The target was a thiol:disulfide interchange protein from Gammaproteobacteria.

Target sequence: MKNTLSWMLLTLILLGFGQLSMAGATEDRFREGSQYQRIDPPAPLTDQTDKVEVVEMFFYACPHCYQLEPRMTRWLAEKPYVNFQRMPAIIGPSWADQARAFYMIRALGDFDRMHAALFKAIHEDGKQIYNEYSVVEFFASQGVDRKKALDLYLSPEIAASVNQARIKTVKYGLRGVPAVIVNGKYKTAPFFVHNQDEMIEVVDSLVEKERHKMSTANVQEK

Starting binder, a 66-residue minibinder: MIKIVRVTHEFLGTLYFVFNDDEILGAIPDPDDVDEDDLVDVEKLPEEIRKEIEKVGFKIEEVKAE

Predicted complex (target, then binder):
């Protein structure tokens, strides 16, 4: 009788400790080679901040890239520690004019409206954006003078920006869009996620990992 | 299951849309790294996926194994 009662009390304590240990464990939801890839060697950061750099590589004609816009906006609203940037991917030469349109939108200073309008023109209005004429006509539809849009399209500054996007597309090793690059070290890819929400969840996990590393490194440098 | 469908656009060229169930997950170019085992049978392509592809101006292509 003594051994039976003592054994039952030890069993309850061990089960309690087991549950506490399991409740305190942090599970890695995502693994390199499963839901994201490493960029090796790491790509240079665009600037030096205390924030985690997140670069979205996209193509205006890609449906997921369009649908990702509101998801990314919602996610960023609670991430003041993220330095977010968009960059058009140029995986093939036919993608270059949509990349050019992106940099023209940025140069014109009405980014949020025109960026959304170009996505809408392609995905909802069936507009084809693929050459100088169709790019200029899009800007004309937005109230930009055609001569001004053409001069911007032909400008060395826009050409240089498009070339940098081409270089970054190669540097990040992109095989598709959307791809989200975290601190130049990690990338998502279309083939590694099972739904559109999972891409945001993977990005969030990578950002939290990098934020924790950056916090620990700052403490050690004091 | 993640699948791919080959598509063409008169002006944007050829690429593959990556999808699962009713969701497009992305676009990849027409390169050496397409695994033929991931190709969808075009007749089994989900209608929502077909509509999204065609709305953007792409044409769905059947890739023959022969």
């Amino acid at each position: 009788m003594k051994n039976t009662l003592s054994w039952m009390l030890l069993t309850l304590i061990l089960l309690g400790f087991g549950q506490l240990s399991m409740a305190g464990a942090t599970e890695d939801r995502f693994r390199e080679g499963s839901q994201y890839q490493r960029i090796d060697p790491p790509a240079p950061l665009t600037d030096q901040t205390d924030k985690v750099e997140v670069v979205e590589m996209f193509f205006y004609a890609c449906p997921h890239c369009y649908q990702l816009e509101p998801r990314m906006t919602r996610w960023l609203a609670e991430k003041p520690y993220v330095n977010f940037q968009r960059m058009p991917a140029i995986i093939g030469p036919s993608w270059a004019d949509q990349a050019r349109a992106f940099y023209m939108i940025r140069a014109l200073g009405d980014f949020d409206r025109m960026h959304a309008a170009l996505f809408k023109a392609i995905h909802e209005d069936g507009k084809q954006i693929y050459n100088e004429y169709s790019v200029v006509e899009f800007f004309a539809s937005q109230g930009v003078d055609r001569k001004k849009a053409l001069d911007l399209y032909l400008s060395p500054e826009i050409a240089a920006s498009v070339n940098q996007a081409r270089i970054k597309t190669v540097k990040y090793g992109l095989r598709g869009v959307p791809a989200v690059i975290v601190n130049g070290k990690y990338k998502t890819a279309p083939f590694f996620v099972h739904n559109q929400d999972e891409m945001i969840e993977v990005v969030d996990s990578l950002v939290e990992k990098e934020r924790h590393k950056m916090s620990t490194a700052n403490v050690q440098e004091k | 299951m993640i699948k791919i469908v080959r598509v063409t656009h008169e002006f944007l060229g050829t690429l593959y849309f990556v999808f699962n169930d009713d969701e497009i997950l992305g676009a990849i170019p027409d390169p050496d790294d397409v695994d033929e085992d991931d190709l969808v049978d075009v007749e089994k392509l989900p209608e929502e996926i077909r509509k999204e592809i065609e709305k953007v101006g792409f044409k769905i292509e059947e890739v023959k194994a022969e």

All structures and binding outcomes here came from computational prediction, and none was measured.

## Step 1: I2V+F11L+A27R

In the starting binder, the first template, I2 lay against target F191 and F11 against target Y130, while A27 touched target C62 and paired backbones with target V177. The edits greatly weakened predicted affinity. The variant could not be placed reliably. Arginine may have been too large for the alanine's site, but no edit was tested alone.

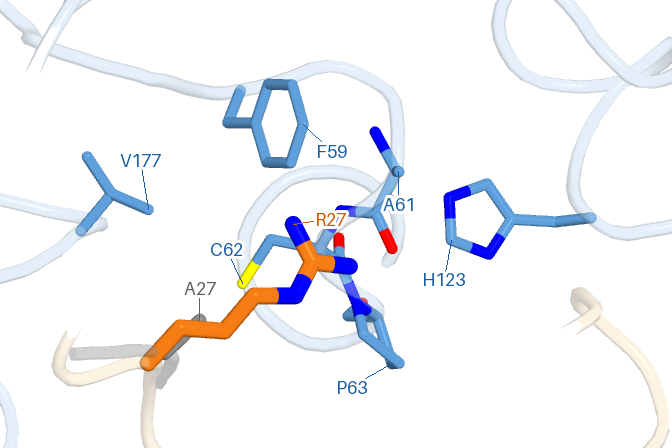
A27R overlaid on the template's pose near target C62 and V177, with the old side chain gray, the new orange and target residues blue. Throughout, dashed lines are the polar contacts of just the one model drawn; a bond that most other predictions lack is treated as absent in the text.

## Step 2: N20Q

Binder N20 hydrogen-bonded to the backbone of target H194. In silico, glutamine looked like a major downgrade. It still touched H194 but lost the bond, and binder contacts with target P190, F191 and V193 fell away. The extra methylene probably put the amide out of register.

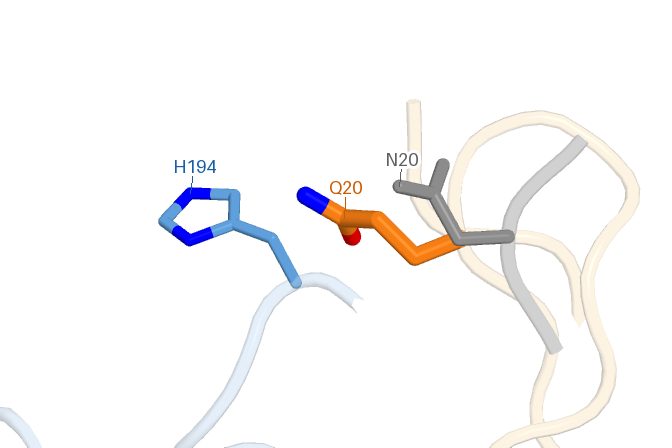
N20Q beside target H194.

## Step 3: D38V

Binder D38, in a loop, only grazed target F191. The predicted effect of valine on binding was a large reduction. It made no lasting target contact, and the small shifts elsewhere did not explain the loss.

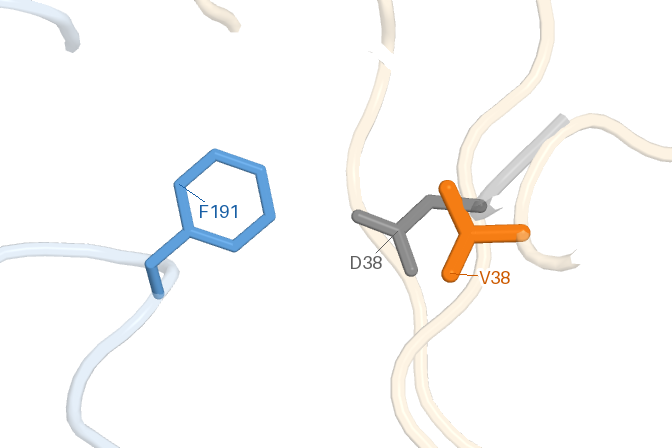
D38V near target F191.

## Step 4: I4F+N20Y+E23L

Binder I4 rested on target F191, while N20 and E23 hydrogen-bonded to the backbone of target H194 and Q196, respectively. Swapping in these larger or greasier residues left a much weaker predicted binder. F4 and Y20 touched the same partners, but the bonds from positions 20 and 23 disappeared, as did binder I24's bond to Q196. Nonpolar contact apparently could not replace that network.

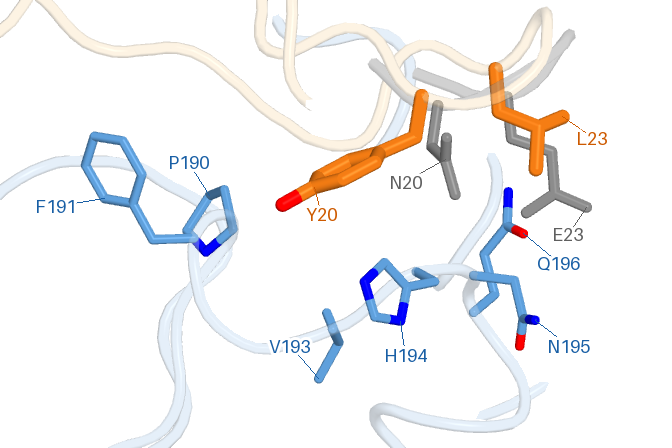
E23L and N20Y near target H194, N195 and Q196.

## Step 5: I4L+F11M+L25K

Binder I4 and F11 contacted target F191 and Y130. L25 lay along target V193, H194 and N195, its backbone bonded to target H64. The predicted outcome was a large loss of affinity. No dependable pose emerged. Putting a charge in the leucine's place was one plausible cause, though the other edits could have contributed.

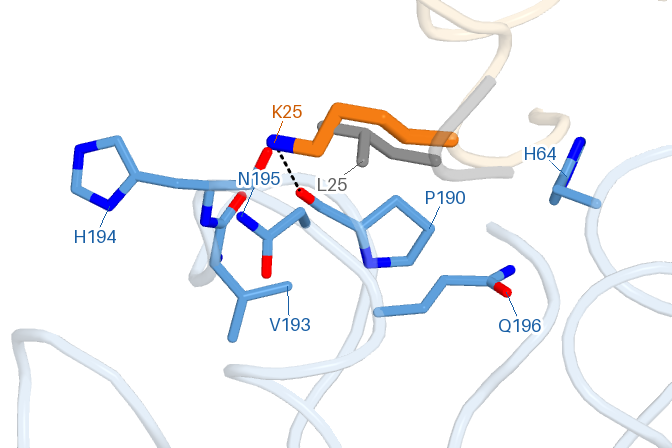
L25K among target H64, V193, H194 and N195.

## Step 6: L12R

Binder L12 sat against target F59, its backbone hydrogen-bonded to target S94. With arginine, expected binding was far weaker than the template's. This edit alone left the pose uncertain, suggesting that the aromatic patch could not accommodate a long, charged side chain.

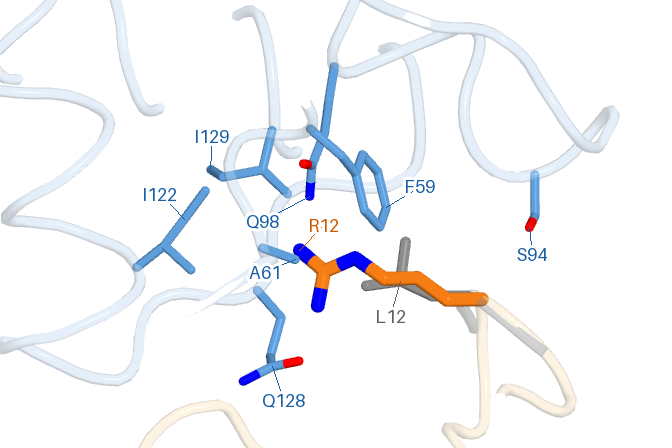
L12R overlaid on the template's pose near target F59 and S94.

## Step 7: H9N+L25N+V56L

Binder H9 hydrogen-bonded to target Q128, L25 lay between target H64 and V193–N195, and V56 touched target I122 and H123. Together the edits sharply lowered predicted affinity. With three contact sites altered and no trustworthy pose, the cause could not be localized.

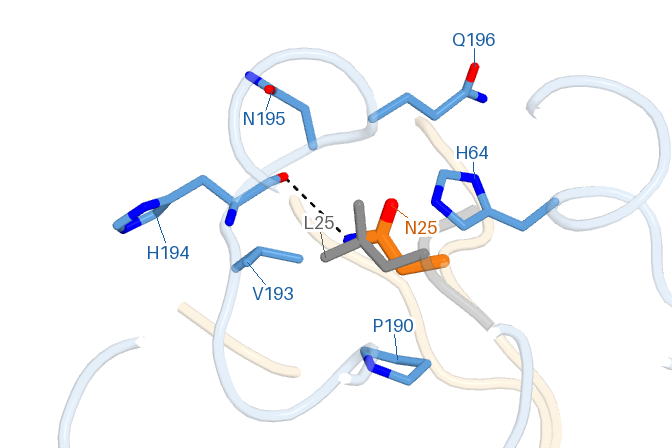
L25N near target H64, H194 and N195.

## Step 8: I2N+A27R+P29L

Binder I2, A27 and P29 met target F191, C62 and I91, respectively. Modelled together, the edits looked like a severe downgrade. Again the binder found no convincing placement. Sharing A27R with step 1 strengthened the suspicion of crowding beside the backbone pairing with target V177, without proving it.

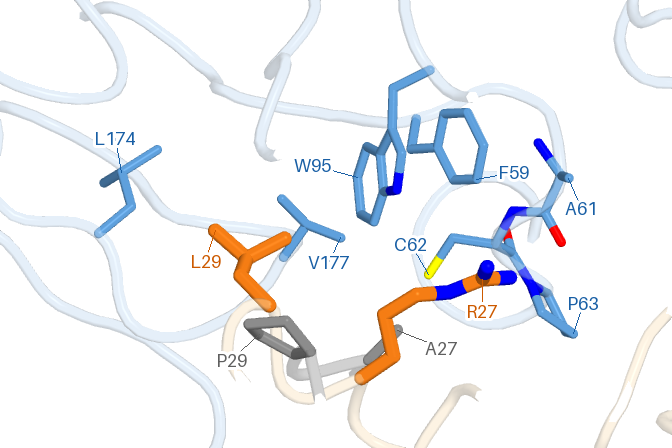
A27R and P29L near target C62, W95 and V177.

## Step 9: I2K

Binder I2 leaned on target F191 from the N-terminal loop. Lysine brought a predicted improvement in binding, and this variant became the template. K2 hydrogen-bonded to the F191 backbone, probably because its long, flexible chain could deliver an amine to the carbonyl. Binder V56 also gained a backbone bond to target Q128, but that had appeared in losing variants too.

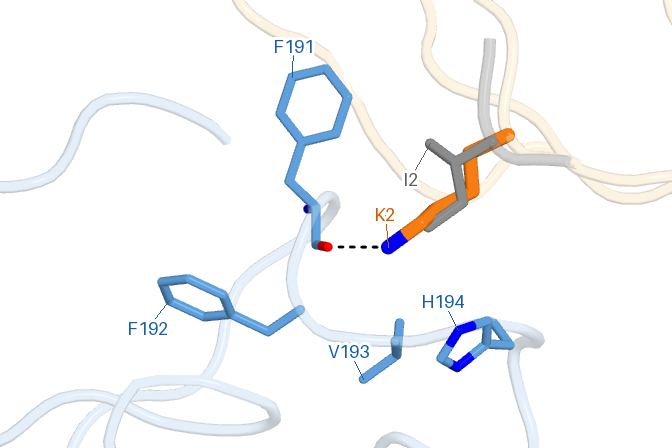
I2K beside target F191, F192, V193 and H194.

## Step 10: F11H+K55F+V56A

Binder F11 touched target Y130, K55 formed a salt bridge with target E124, and V56 contacted target A61, H123 and Q128. The swaps were predicted to leave a much weaker binder. H11 stayed against Y130 and F55 spread over target H123–G126, but the salt bridge was gone and A56 hardly reached the surface. Loosening the binder's helix was a likely cause, although H9 and I24 also lost hydrogen bonds.

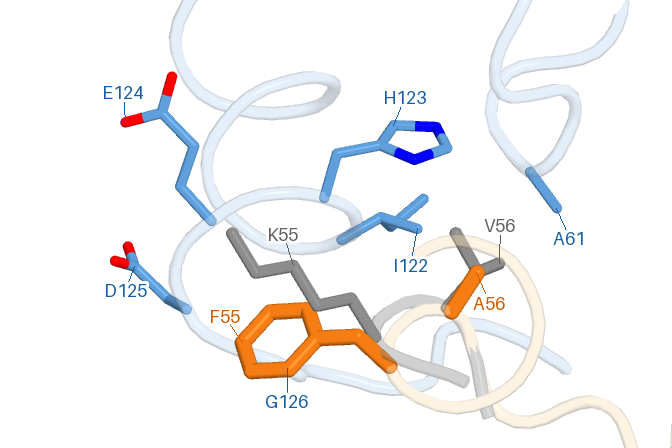
K55F and V56A near target I122, H123 and E124.

## Step 11: L25N+D33P+E52K

Binder L25 touched target H64, H194 and N195, D33 formed a salt bridge with target R175, and E52 hydrogen-bonded to target Q67. The prediction was a heavy loss of affinity. N25 kept the backbone bond to H64 but let go of H194, P33 lost R175, and K52 only brushed Q67. Any of these losses could have mattered.

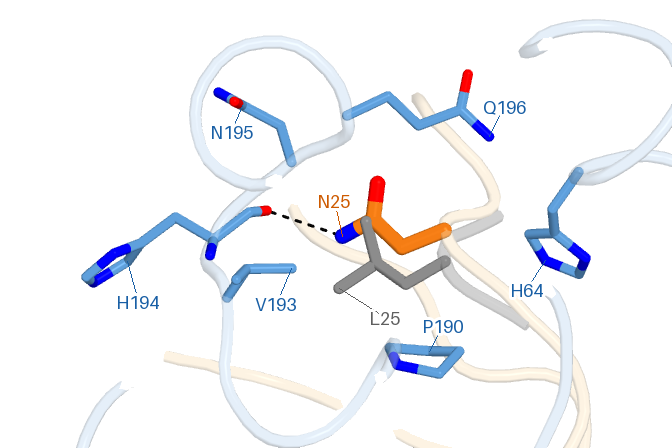
L25N beside target H64, H194 and N195.

## Step 12: L12Q+L25Q+V34F

Binder L12 contacted target F59 and S94, L25 lay on target H194 and N195, and V34 skimmed target F191. Expected binding fell far below the template's. Both glutamines formed hydrogen bonds and F34 settled on F191, but binder K2 and E23 lost their bonds to the target backbone. The new polar contacts probably did not repay the loss of both leucines.

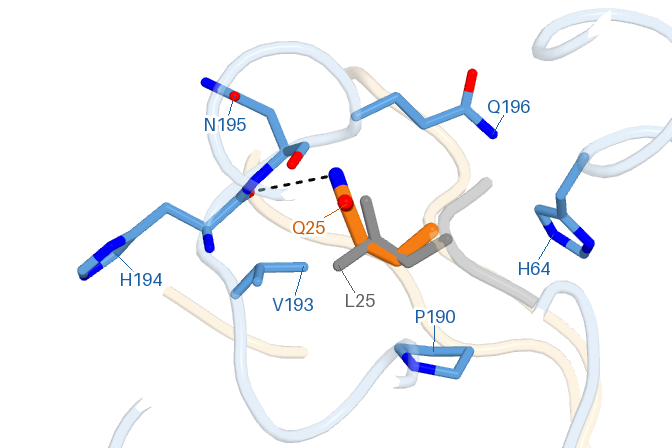
L25Q near target H64, H194 and N195.

## Step 13: L25R

Here binder L25, nestled against target H194 and N195, was changed alone. Arginine greatly weakened predicted affinity. It bonded to the backbone of target P190 and V193, yet binder K2, I4 and V18 lost contacts with target F191 or P190. Every polar replacement had now appeared in a losing variant, suggesting that this site favored a nonpolar side chain.

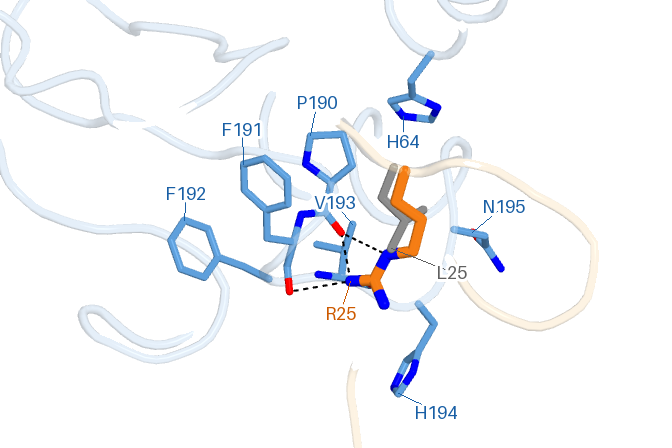
L25R near target H64, P190 and V193.

## Step 14: V7A+F11H+L15M

Binder V7 had no steady partner, F11 touched target Y130, and L15 only just reached target F59 and W95. In silico this looked like an upgrade, and all three edits entered the template. A7 stayed clear of the target, H11 kept Y130, and M15 rested against both F59 and W95. Methionine's flexible reach offered a plausible explanation, but no edit was isolated.

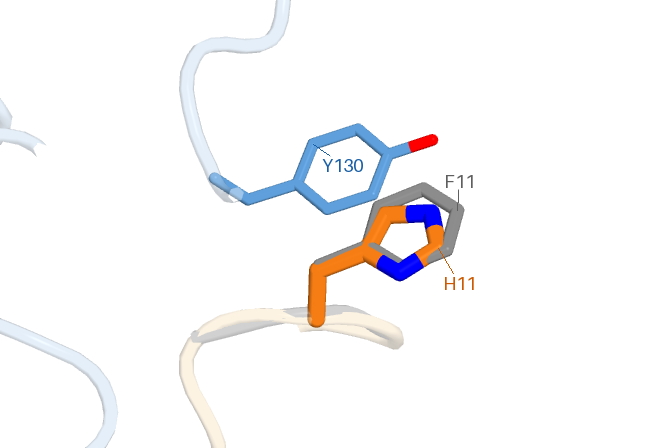
F11H beside target Y130.

## Step 15: A27V+I49V+E52T

Binder A27 touched target C62 and V177, I49 made no regular target contact, and E52 met target P63 and Q67. The predicted effect on binding was roughly neutral, so the template stood. V27 kept the backbone pairing and added target W95, while T52 kept P63 but lost the Q67 bond. Position 27 apparently had room for a small branched residue, though gains and losses may have cancelled.

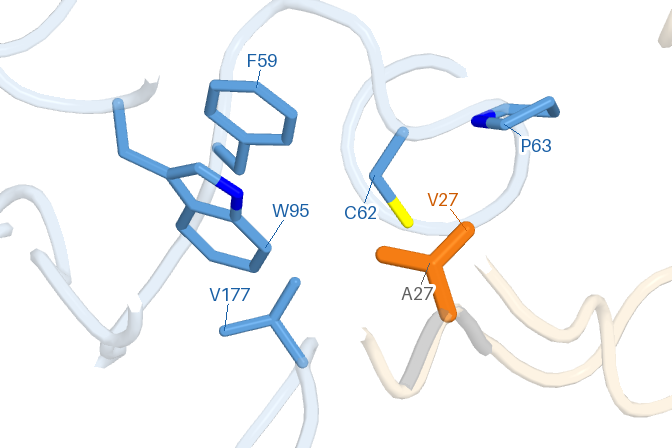
A27V near target C62, W95 and V177.

## Step 16: E66Q

E66, the binder's last residue, had no stable contact with the target. Glutamine left an about equally good predicted binder and was not kept. It too stayed off the target, so the lost charge probably mattered little.

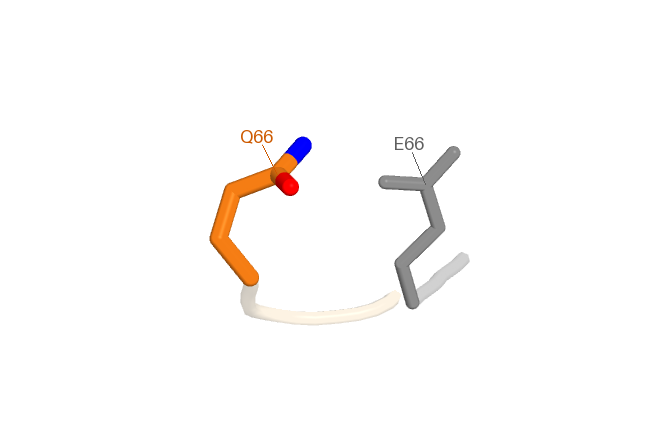
E66Q with the old binder overlaid on the new pose and no target residue close enough to draw.

## Step 17: V56I

Binder V56 contacted target A61, I122 and H123, with a backbone bond to target Q128. The prediction was essentially no change in affinity, and the template was retained. I56 kept I122, H123 and Q128 and traded A61 for target P63, which binder E52 stopped touching. The extra carbon seemed merely to redistribute contacts.

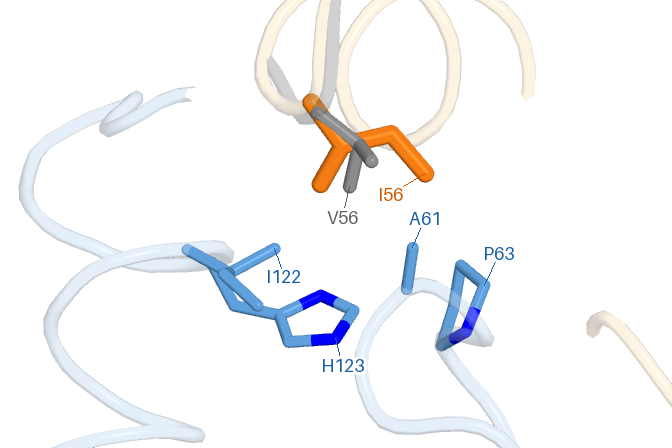
V56I among target A61, P63, I122 and H123.

## The final design and the target's preferences

The best design was the step 14 template, carrying I2K+V7A+F11H+L15M. Its modelled interface was confident, and it was predicted to bind far better than the starting binder.

Final sequence: MKKIVRATHEHLGTMYFVFNDDEILGAIPDPDDVDEDDLVDVEKLPEEIRKEIEKVGFKIEEVKAE

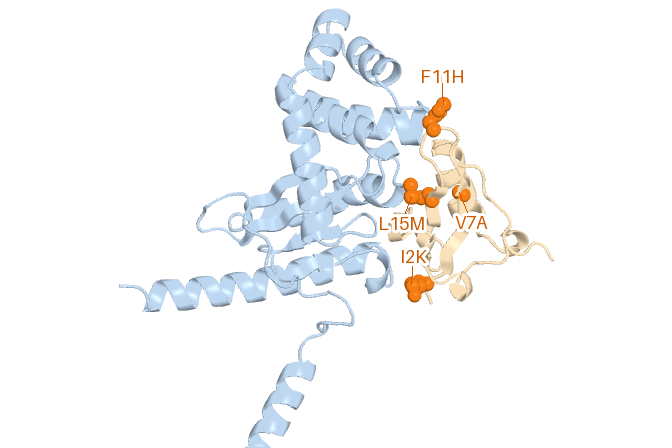
The final complex, with the target pale blue, the binder pale orange and side chains that differ from the start as orange spheres.

The predictions favored a nonpolar core: binder L12 against target F59, M15 against F59 and W95, F17 and I24 on target P63, and L25 along target H194 and N195. Target F191 was covered by binder I4, V18 and I28, together with K2, which touched it in the final model without the earlier hydrogen bond. Binder position 27, paired with target V177, suited alanine or valine. Position 56 took valine or isoleucine against target I122 and H123, and position 11 accepted phenylalanine or histidine against target Y130.

Around that core, the predictions favored polar groups of the right length, most clearly binder N20 at the target H194 backbone. Binder H9 with target Q128, E23 with Q196, D33 with R175 and K55 with E124 also seemed worth preserving, though they were only edited in combination.

The clearest things to avoid were arginine at binder position 12 or 25, glutamine at 20 and, for unexplained reasons, valine at 38. Other polar residues at 12 or 25 and arginine at 27 were suspect. New hydrogen bonds were no guarantee of better predicted binding when they came at the expense of existing contacts.